# Editing a minibinder against a SixA phosphatase family protein

The target was a SixA phosphatase family protein from Sphingomonas.

Target sequence: MKRLAVLRHAKSDWGDAQIDDHNRPLNERGWKAARCMGRELKQRGIKFDLVLASTAARVRETLDGLREKYDFGSAPIQFEPLMYTAGEAELLSLVRDLPESVHAPLLVGHNPGLEQLVKNLTRDDGRGLRGRIAHKYPTAAFALVELPAHRWADVESGSGELVELILPKDLD

Starting binder sequence: MDQFEYLKRLAQPFPDPEERREALEILDENERLQAAGEAPSREQRERLRELIERLDRAAAAAQ

Structure prediction before any mutation:
Amino acid sequence: MKRLAVLRHAKSDWGDAQIDDHNRPLNERGWKAARCMGRELKQRGIKFDLVLASTAARVRETLDGLREKYDFGSAPIQFEPLMYTAGEAELLSLVRDLPESVHAPLLVGHNPGLEQLVKNLTRDDGRGLRGRIAHKYPTAAFALVELPAHRWADVESGSGELVELILPKDLD
Amino acid sequence: MDQFEYLKRLAQPFPDPEERREALEILDENERLQAAGEAPSREQRERLRELIERLDRAAAAAQ
């Protein structure tokens, strides 16, 4: 059983994104959400064995905010430039290329790719946790997907179950 | 979309016109694949990864 966690970066500043989007930082609400998410992950006992993250400043700062409350332990944090622009197909390719020694990766990145990935990997019954993201996968949203595939290369659309979901409204 | 437009703007001041053209072609290619819902090949991914790293280093050096 493979477990894939997906975190959308926390809320960023509105600055001039067309000039310096890659370096656009979190705003104060984003920092607060990142810290609260770290506390929530600790309280739920959710652990990872790899973090694969976009190189964007808002993603780096989301991880920094998490780290104030949450210990990643020995999990390596790898910054992947491809995640800065990745859509769903590119993200799925990265997931399918994961080493088989990885069992609980966390992806930290951007919409619309992350939203599409979570929605397309999981069974849609319109209920439960999946129903809570039917319309939007907001900034700071965290999803944990259980996948039946034995190998990452064999991960298929619609095969997964959304087993944890933490949305910004779930945070203090 | 917004990220591809940003990267294209970072490539515009490249002094070598051939280097600029190649960067824009890589970005356009990957943007089209993403719009079509298609996964890039390994070669296409590597070219994009190297380009993003180069553009990121260039932007950092200009700061």

All structures and outcomes described here are a model's predictions, and none was measured in the lab.

## Glu5 to Phe, Gln34 to Ala and Arg49 to Ile

The first candidate changed Glu5 to Phe, Gln34 to Ala and Arg49 to Ile, and was far less likely to bind, by the model. No reliable complex emerged. Glu5 had made no lasting contact, but Gln34, in the binder's second helix, had hydrogen-bonded to the target's Thr85 backbone. Arg49, in the third helix, had formed a salt bridge with the target's Glu80. Ala and Ile can make neither bond, though no single edit could be blamed. The starting design remained the parent sequence.

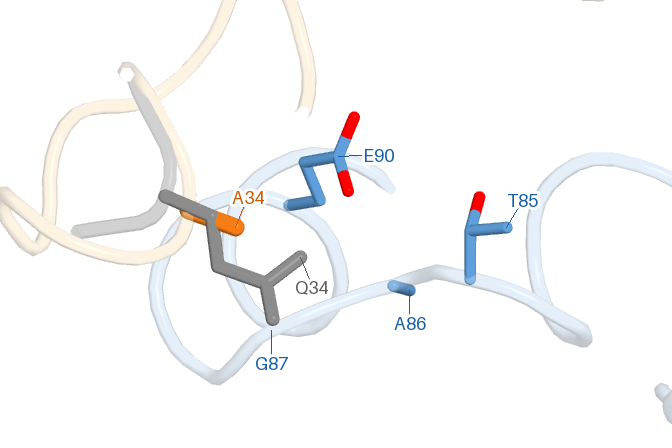
Gln34 to Ala near target Thr85, Ala86, Gly87 and Glu90, with the old side chain gray, the new one orange and target residues blue. The close-ups each come from a single predicted structure, whose polar contacts are dashed; a bond that most other predictions lack is treated as absent in the text.

## Glu5 to Gln

Changing Glu5 to Gln left predicted affinity about level, and the edit was not kept. Neither side chain held a contact from this spot in the first helix, so its charge seemed to matter little.

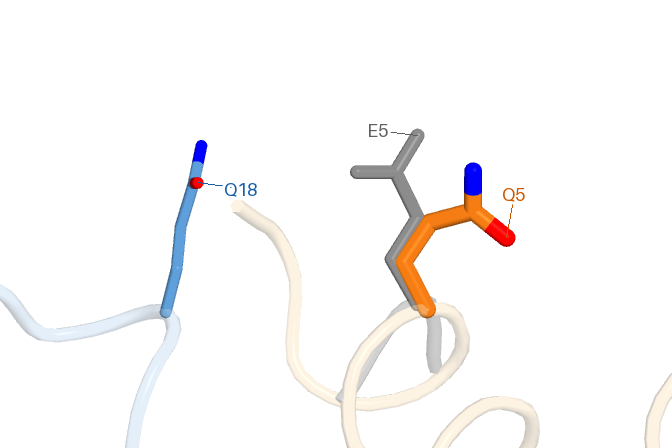
Glu5 to Gln, shown with target Gln18.

## Gln3 to Thr, Phe4 to Thr and Arg49 to Leu

With Gln3 to Thr, Phe4 to Thr and Arg49 to Leu, predicted affinity fell sharply, and the candidate was dropped. The model could not place it with confidence. Gln3 and Phe4, in the first helix, had rested against the target's Tyr84 and Thr85. Thr has less reach and suits helices poorly, while Leu cannot pair with the target's Glu80. Any of these might have contributed.

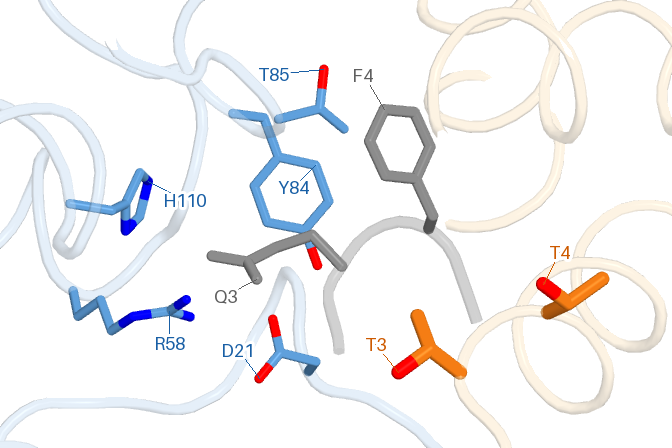
Gln3 to Thr and Phe4 to Thr, laid onto the parent's pose near target Tyr84 and Thr85.

## Phe14 to Leu and Glu38 to Ile

The candidate carrying Phe14 to Leu and Glu38 to Ile outperformed the parent sequence in silico and replaced it. Both positions lay in loops. Position 14 stayed free of lasting contacts, and position 38 only grazed the target's Ala89 before and after. Removing a negative charge near the target's Glu90 may have helped, but the contacts did not explain the gain.

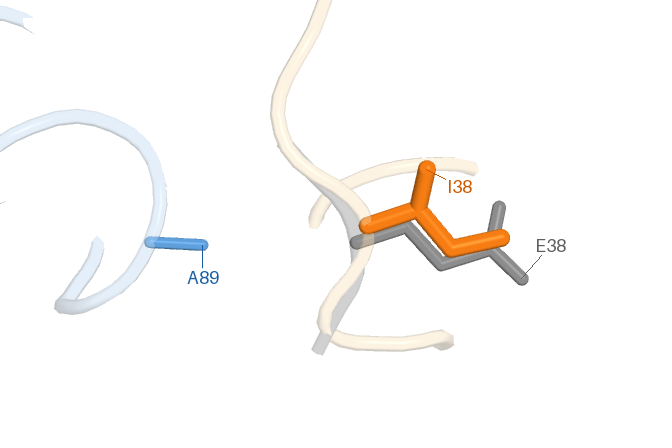
Glu38 to Ile beside target Ala89.

## Lys8 to Phe

Lys8 to Phe was predicted to weaken binding greatly and was discarded. Neither residue engaged the target from this first-helix position. Elsewhere, binder Gln34 lost a hydrogen bond it had been making to the target's Glu90, but the link to the edit was unclear.

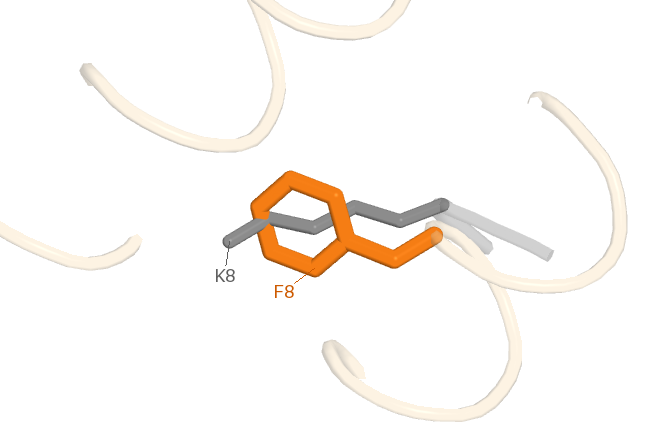
Lys8 to Phe, with no target residue close enough to draw.

## Gln3 to Val, Leu7 to Ile and Ala39 to Thr

Combining Gln3 to Val, Leu7 to Ile and Ala39 to Thr made the binder much less likely to bind, by the model, so the parent sequence stood. No dependable pose was found. Gln3 and Leu7 had both leaned on the target's Tyr84, while Ala39, in a loop, had brushed its Ala89 and Ser93. Val and Ile branch close to the backbone, which may have spoiled the first helix's fit.

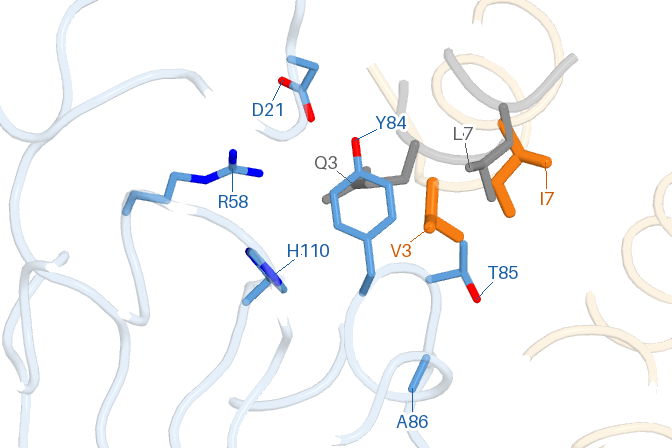
Gln3 to Val and Leu7 to Ile, laid onto the parent's pose near target Tyr84 and Thr85.

## Leu7 to Asn, Ile38 to Leu and Pro40 to Glu

Leu7 to Asn, Ile38 to Leu and Pro40 to Glu together underperformed badly in silico and were rejected. The binder's placement became uncertain. Asn offers less nonpolar surface to the target's Tyr84, and Glu would put a like charge where Pro40 had met the target's Glu90. Either could have hurt, whereas Ile38 had had little contact to lose.

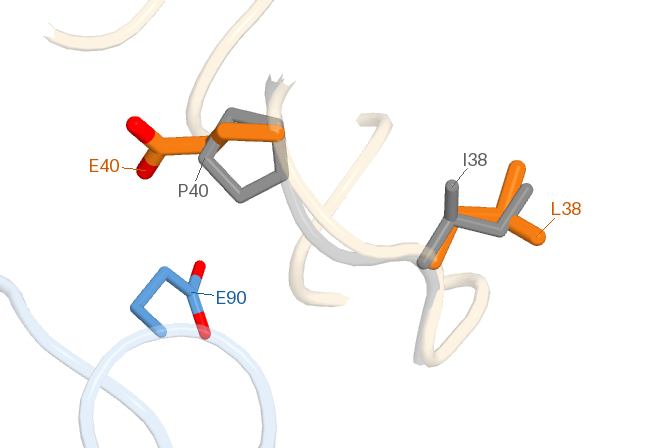
Pro40 to Glu and Ile38 to Leu, laid onto the parent's pose near target Glu90.

## Gln3 to His, Arg45 to His and Ile52 to Phe

Predicted affinity fell steeply with Gln3 to His, Arg45 to His and Ile52 to Phe, and none was retained. The model gave no trustworthy arrangement. In the third helix, Arg45 had lain against the target's Leu82 and formed a salt bridge with its Asp97, a role that the shorter, mostly neutral His would fill poorly. The new rings at positions 3 and 52 might also have crowded the target's Tyr84 and Pro81.

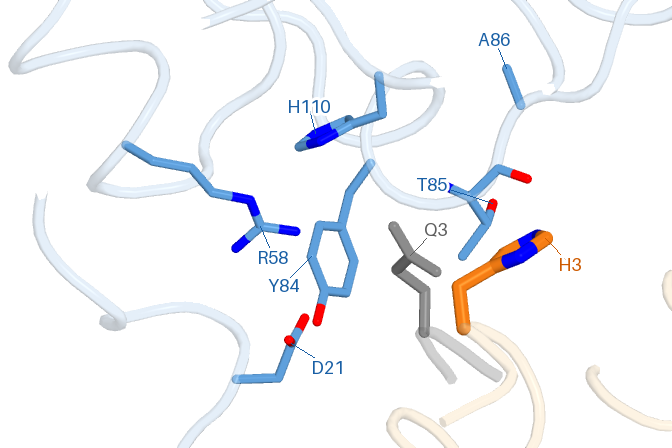
Gln3 to His, laid onto the parent's pose near target Tyr84, Thr85 and His110.

## Ile38 to Lys, Pro40 to Lys and Arg45 to Val

The set of Ile38 to Lys, Pro40 to Lys and Arg45 to Val was predicted to weaken binding considerably and was set aside. Lys38 made no lasting contact, but Lys40 gained a salt bridge to the target's Glu90. Val45 sat against the target's Ala89 and Glu90 instead of Leu82 and Asp97, and binder Arg49 picked up Asp97. Binder Tyr6 and Arg9 lost hydrogen bonds to the target's Asp20 and Gln18. The binder appeared to have shifted, and the new salt bridges did not compensate.

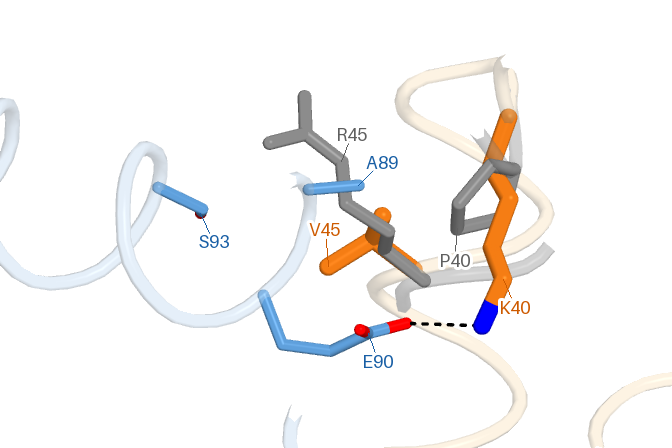
Arg45 to Val and Pro40 to Lys near target Ala89, Glu90 and Ser93, with the old binder laid onto the new pose.

## Arg9 to His

Arg9 to His performed much like the parent sequence in silico and was not adopted. From the first helix, Arg9 had hydrogen-bonded to the target's Gln18 backbone, whereas His only skimmed its Ile19. That bond was apparently dispensable.

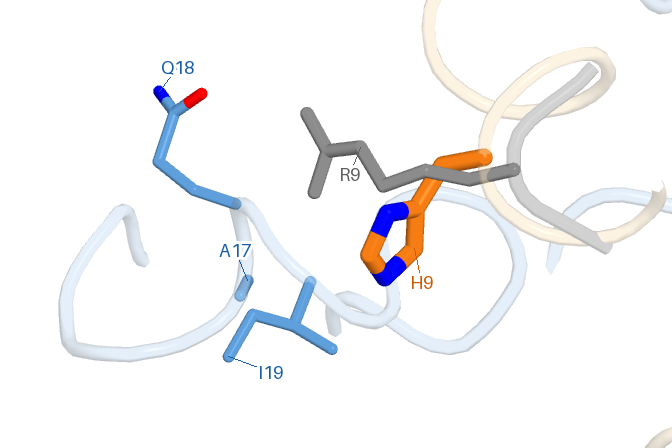
Arg9 to His beside target Ala17, Gln18 and Ile19.

## Asp2 to Pro, Leu10 to Val and Gln34 to Tyr

Predicted affinity rose with Asp2 to Pro, Leu10 to Val and Gln34 to Tyr, making this the new parent sequence. Pro2 touched the target's Asp21, where Asp2 had made no lasting contact. Pro fits well at the start of a helix, and the edit removed a negative charge near an acidic target loop. Position 10 still held no contact.

Tyr34 gave up Gln's hydrogen bonds to the target's Thr85 and Glu90 and lay across Thr85, Ala86 and Gly87, small residues that leave room for a ring. Binder Arg45 gained contact with the target's Glu90, while Tyr6 and Arg9 lost their hydrogen bonds. Packing may have outweighed those losses, but the credit could not be divided among the edits.

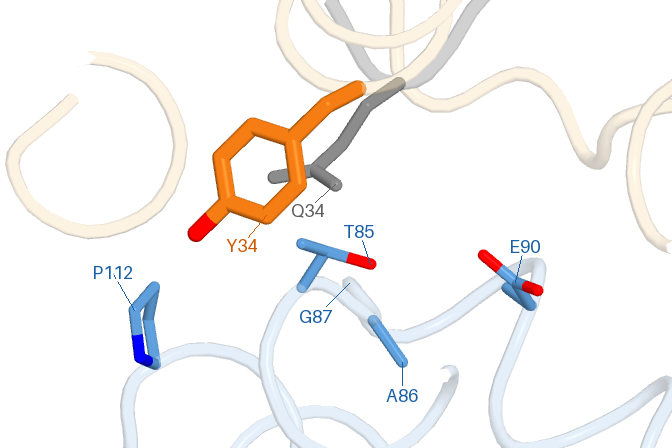
Gln34 to Tyr near target Thr85, Ala86, Gly87 and Glu90.

## Phe4 to Leu and Ile52 to Tyr

After Phe4 to Leu and Ile52 to Tyr, the binder was far less likely to bind, by the model, and both edits were abandoned. No convincing complex formed. Leu may have covered the target's Thr85 less well than Phe, or Tyr may have been too bulky against its Pro81.

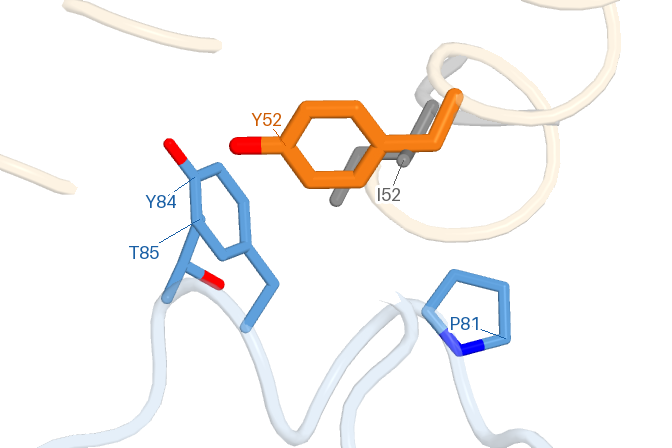
Ile52 to Tyr, laid onto the parent's pose near target Pro81, Tyr84 and Thr85.

## Tyr6 to His, Pro40 to Ala and Arg45 to Gln

A candidate with Tyr6 to His, Pro40 to Ala and Arg45 to Gln underperformed by a wide margin in silico and went no further. Yet each position gained hydrogen bonding: His6 to the target's Asp20 and Asp21, and both Gln45 and the Ala40 backbone to its Glu90. The salt bridge from position 45 to the target's Asp97 disappeared, as did packing by binder Pro2 on Asp21 and by Gln3 and Tyr34 on Thr85. Exposed hydrogen bonds compete with water and may have been a poor trade.

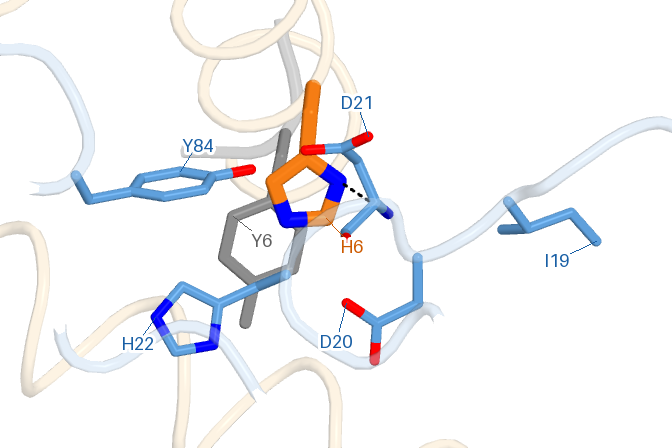
Tyr6 to His near target Asp20, Asp21, His22 and Tyr84.

## Leu48 to Ala, Arg49 to Lys and Glu53 to Asp

Three third-helix edits, Leu48 to Ala, Arg49 to Lys and Glu53 to Asp, were predicted to weaken binding severely and were not kept. The shorter Ala48 and Asp53 scarcely reached the target's Leu82 and Pro81, and binder Gln3 lost contact with its Thr85. Lys49 preserved the salt bridge to the target's Glu80, so that pairing alone was evidently not enough.

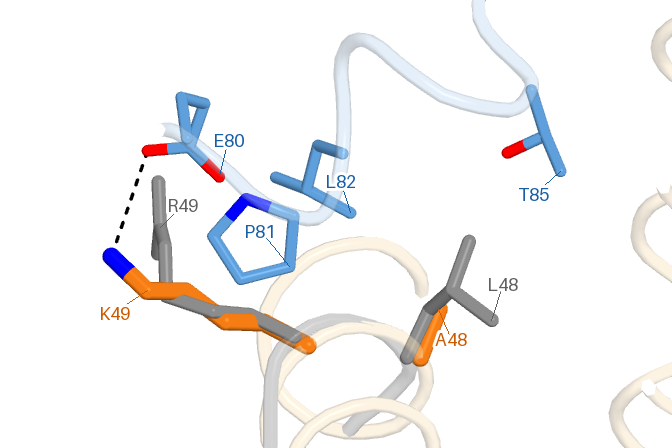
Arg49 to Lys and Leu48 to Ala near target Glu80, Pro81 and Leu82.

## Asp56 to Leu

On its own, Asp56 to Leu was predicted to strengthen binding, and it entered the parent sequence. Asp56, late in the third helix, had only grazed the target's Thr55, but Leu settled against its His22. A nonpolar side chain can cover a His ring without the cost of burying a charge, which probably explained the gain. Binder Gln3 and Tyr34 lost contact with the target's Thr85, without cancelling the benefit.

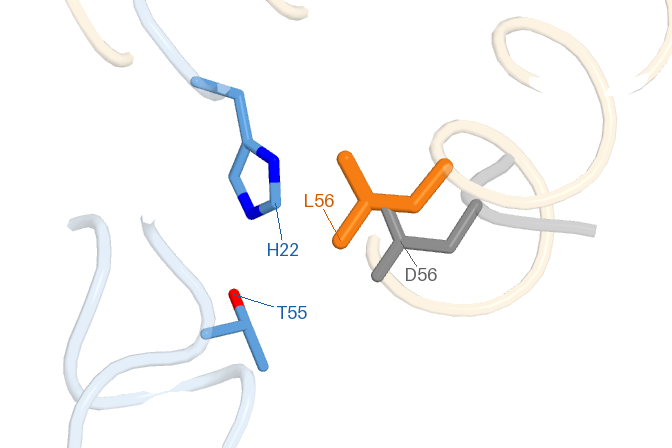
Asp56 to Leu beside target His22 and Thr55.

## Lys8 to Phe

Lys8 to Phe, applied to the updated parent sequence, barely moved predicted affinity and was left out. Position 8 again made no lasting contact. The earlier penalty therefore seemed to depend on the surrounding sequence.

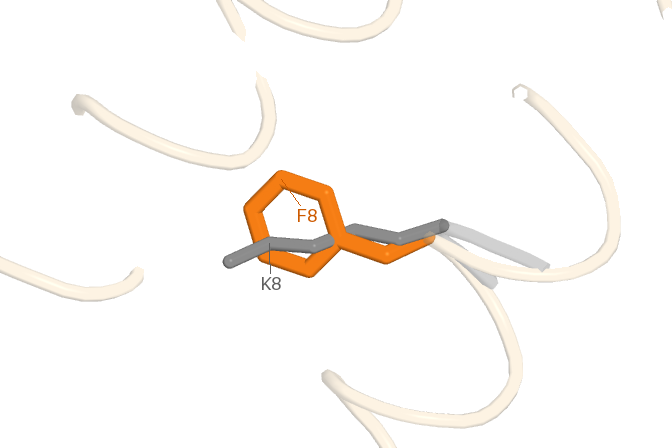
Lys8 to Phe, with no target residue within drawing range.

## Leu48 to Ala and Glu53 to Asp

With Leu48 to Ala and Glu53 to Asp, the binder was about as likely to bind as before, by the model, and the parent sequence stayed. Contact with the target's Leu82 and Pro81 thinned again, while binder Arg9 gained a hydrogen bond to its Ile19 backbone. This cast suspicion on Arg49 to Lys in the earlier trio, although Leu56, added since, might have cushioned the losses.

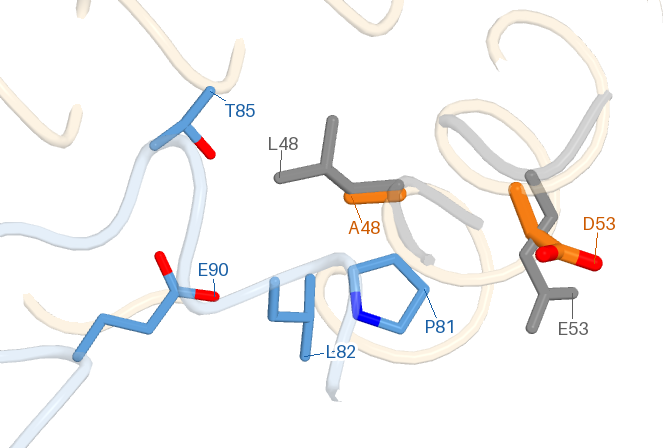
Leu48 to Ala and Glu53 to Asp near target Pro81 and Leu82.

## Arg9 to Glu

Reversing a charge with Arg9 to Glu had little effect on predicted affinity, and Arg was retained. It had been only brushing the target's Gln18 and Ile19, and Glu held no contact. As with His, the position appeared tolerant.

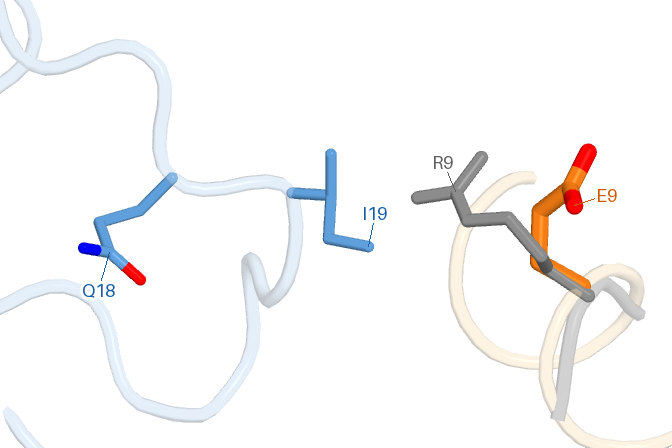
Arg9 to Glu beside target Gln18 and Ile19.

## Tyr34 to Val and Ala62 to Met

Tyr34 to Val and Ala62 to Met roughly matched the parent sequence in silico and were not carried forward. Val kept contact with the target's Gly87 but not its Ala86, and binder Arg45 lost its Glu90 contact. Position 62, near the binder's end, engaged nothing either way. A ring at position 34 thus seemed optional.

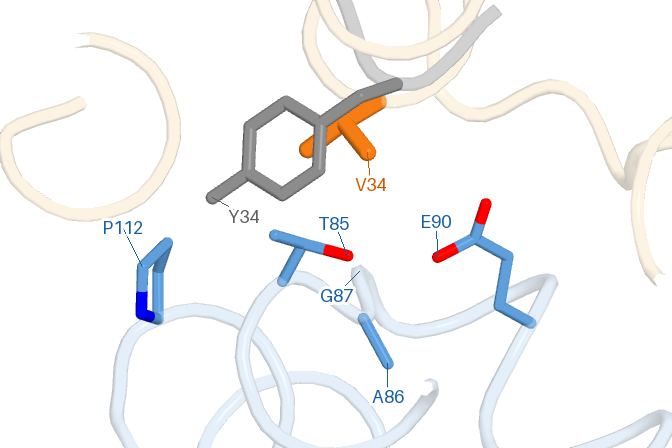
Tyr34 to Val near target Thr85, Ala86 and Gly87.

## The final design

The best design carried Asp2 to Pro, Leu10 to Val, Phe14 to Leu, Gln34 to Tyr, Glu38 to Ile and Asp56 to Leu. It far outperformed the starting binder in silico, with a confidently modelled interface.

Final binder sequence: MPQFEYLKRVAQPLPDPEERREALEILDENERLYAAGIAPSREQRERLRELIERLLRAAAAAQ

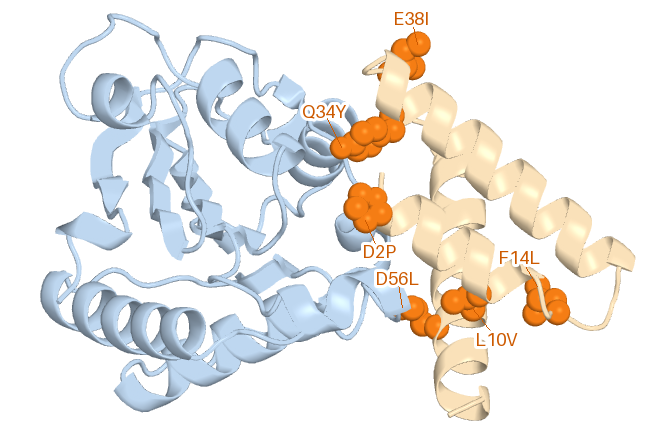
The final complex, with the target pale blue, the binder pale orange and side chains that differ from the start as orange spheres.

## What this target wants from a binder

The predictions favored close packing around the target's Tyr84 and Thr85, supplied by binder Gln3, Phe4, Tyr6 and Leu7, with Tyr6 also reaching the target's Asp20 to His22. On the third helix, they favored a medium-sized nonpolar residue, Ile52, against the target's Pro81, and another, Leu56, against its His22. Leu56 was the only gain traced to a single edit.

The target's acidic residues were best met with Arg: binder Arg49 paired with Glu80, and Arg45 and Arg42 with Asp97. Binder Pro40 rested on the target's Glu90. Every candidate that replaced Arg45, Arg49 or Pro40 fared much worse in the model, as did those altering the residues around the target's Tyr84 and Thr85, though always alongside other edits.

There was more freedom at binder positions 5, 9 and 34 and, with Leu56 present, at 48 and 53. The predictions argued against branching near the backbone at positions 3, 4 and 7, against aromatic rings at 52, and against giving up packing or the Arg salt bridges for extra surface hydrogen bonds.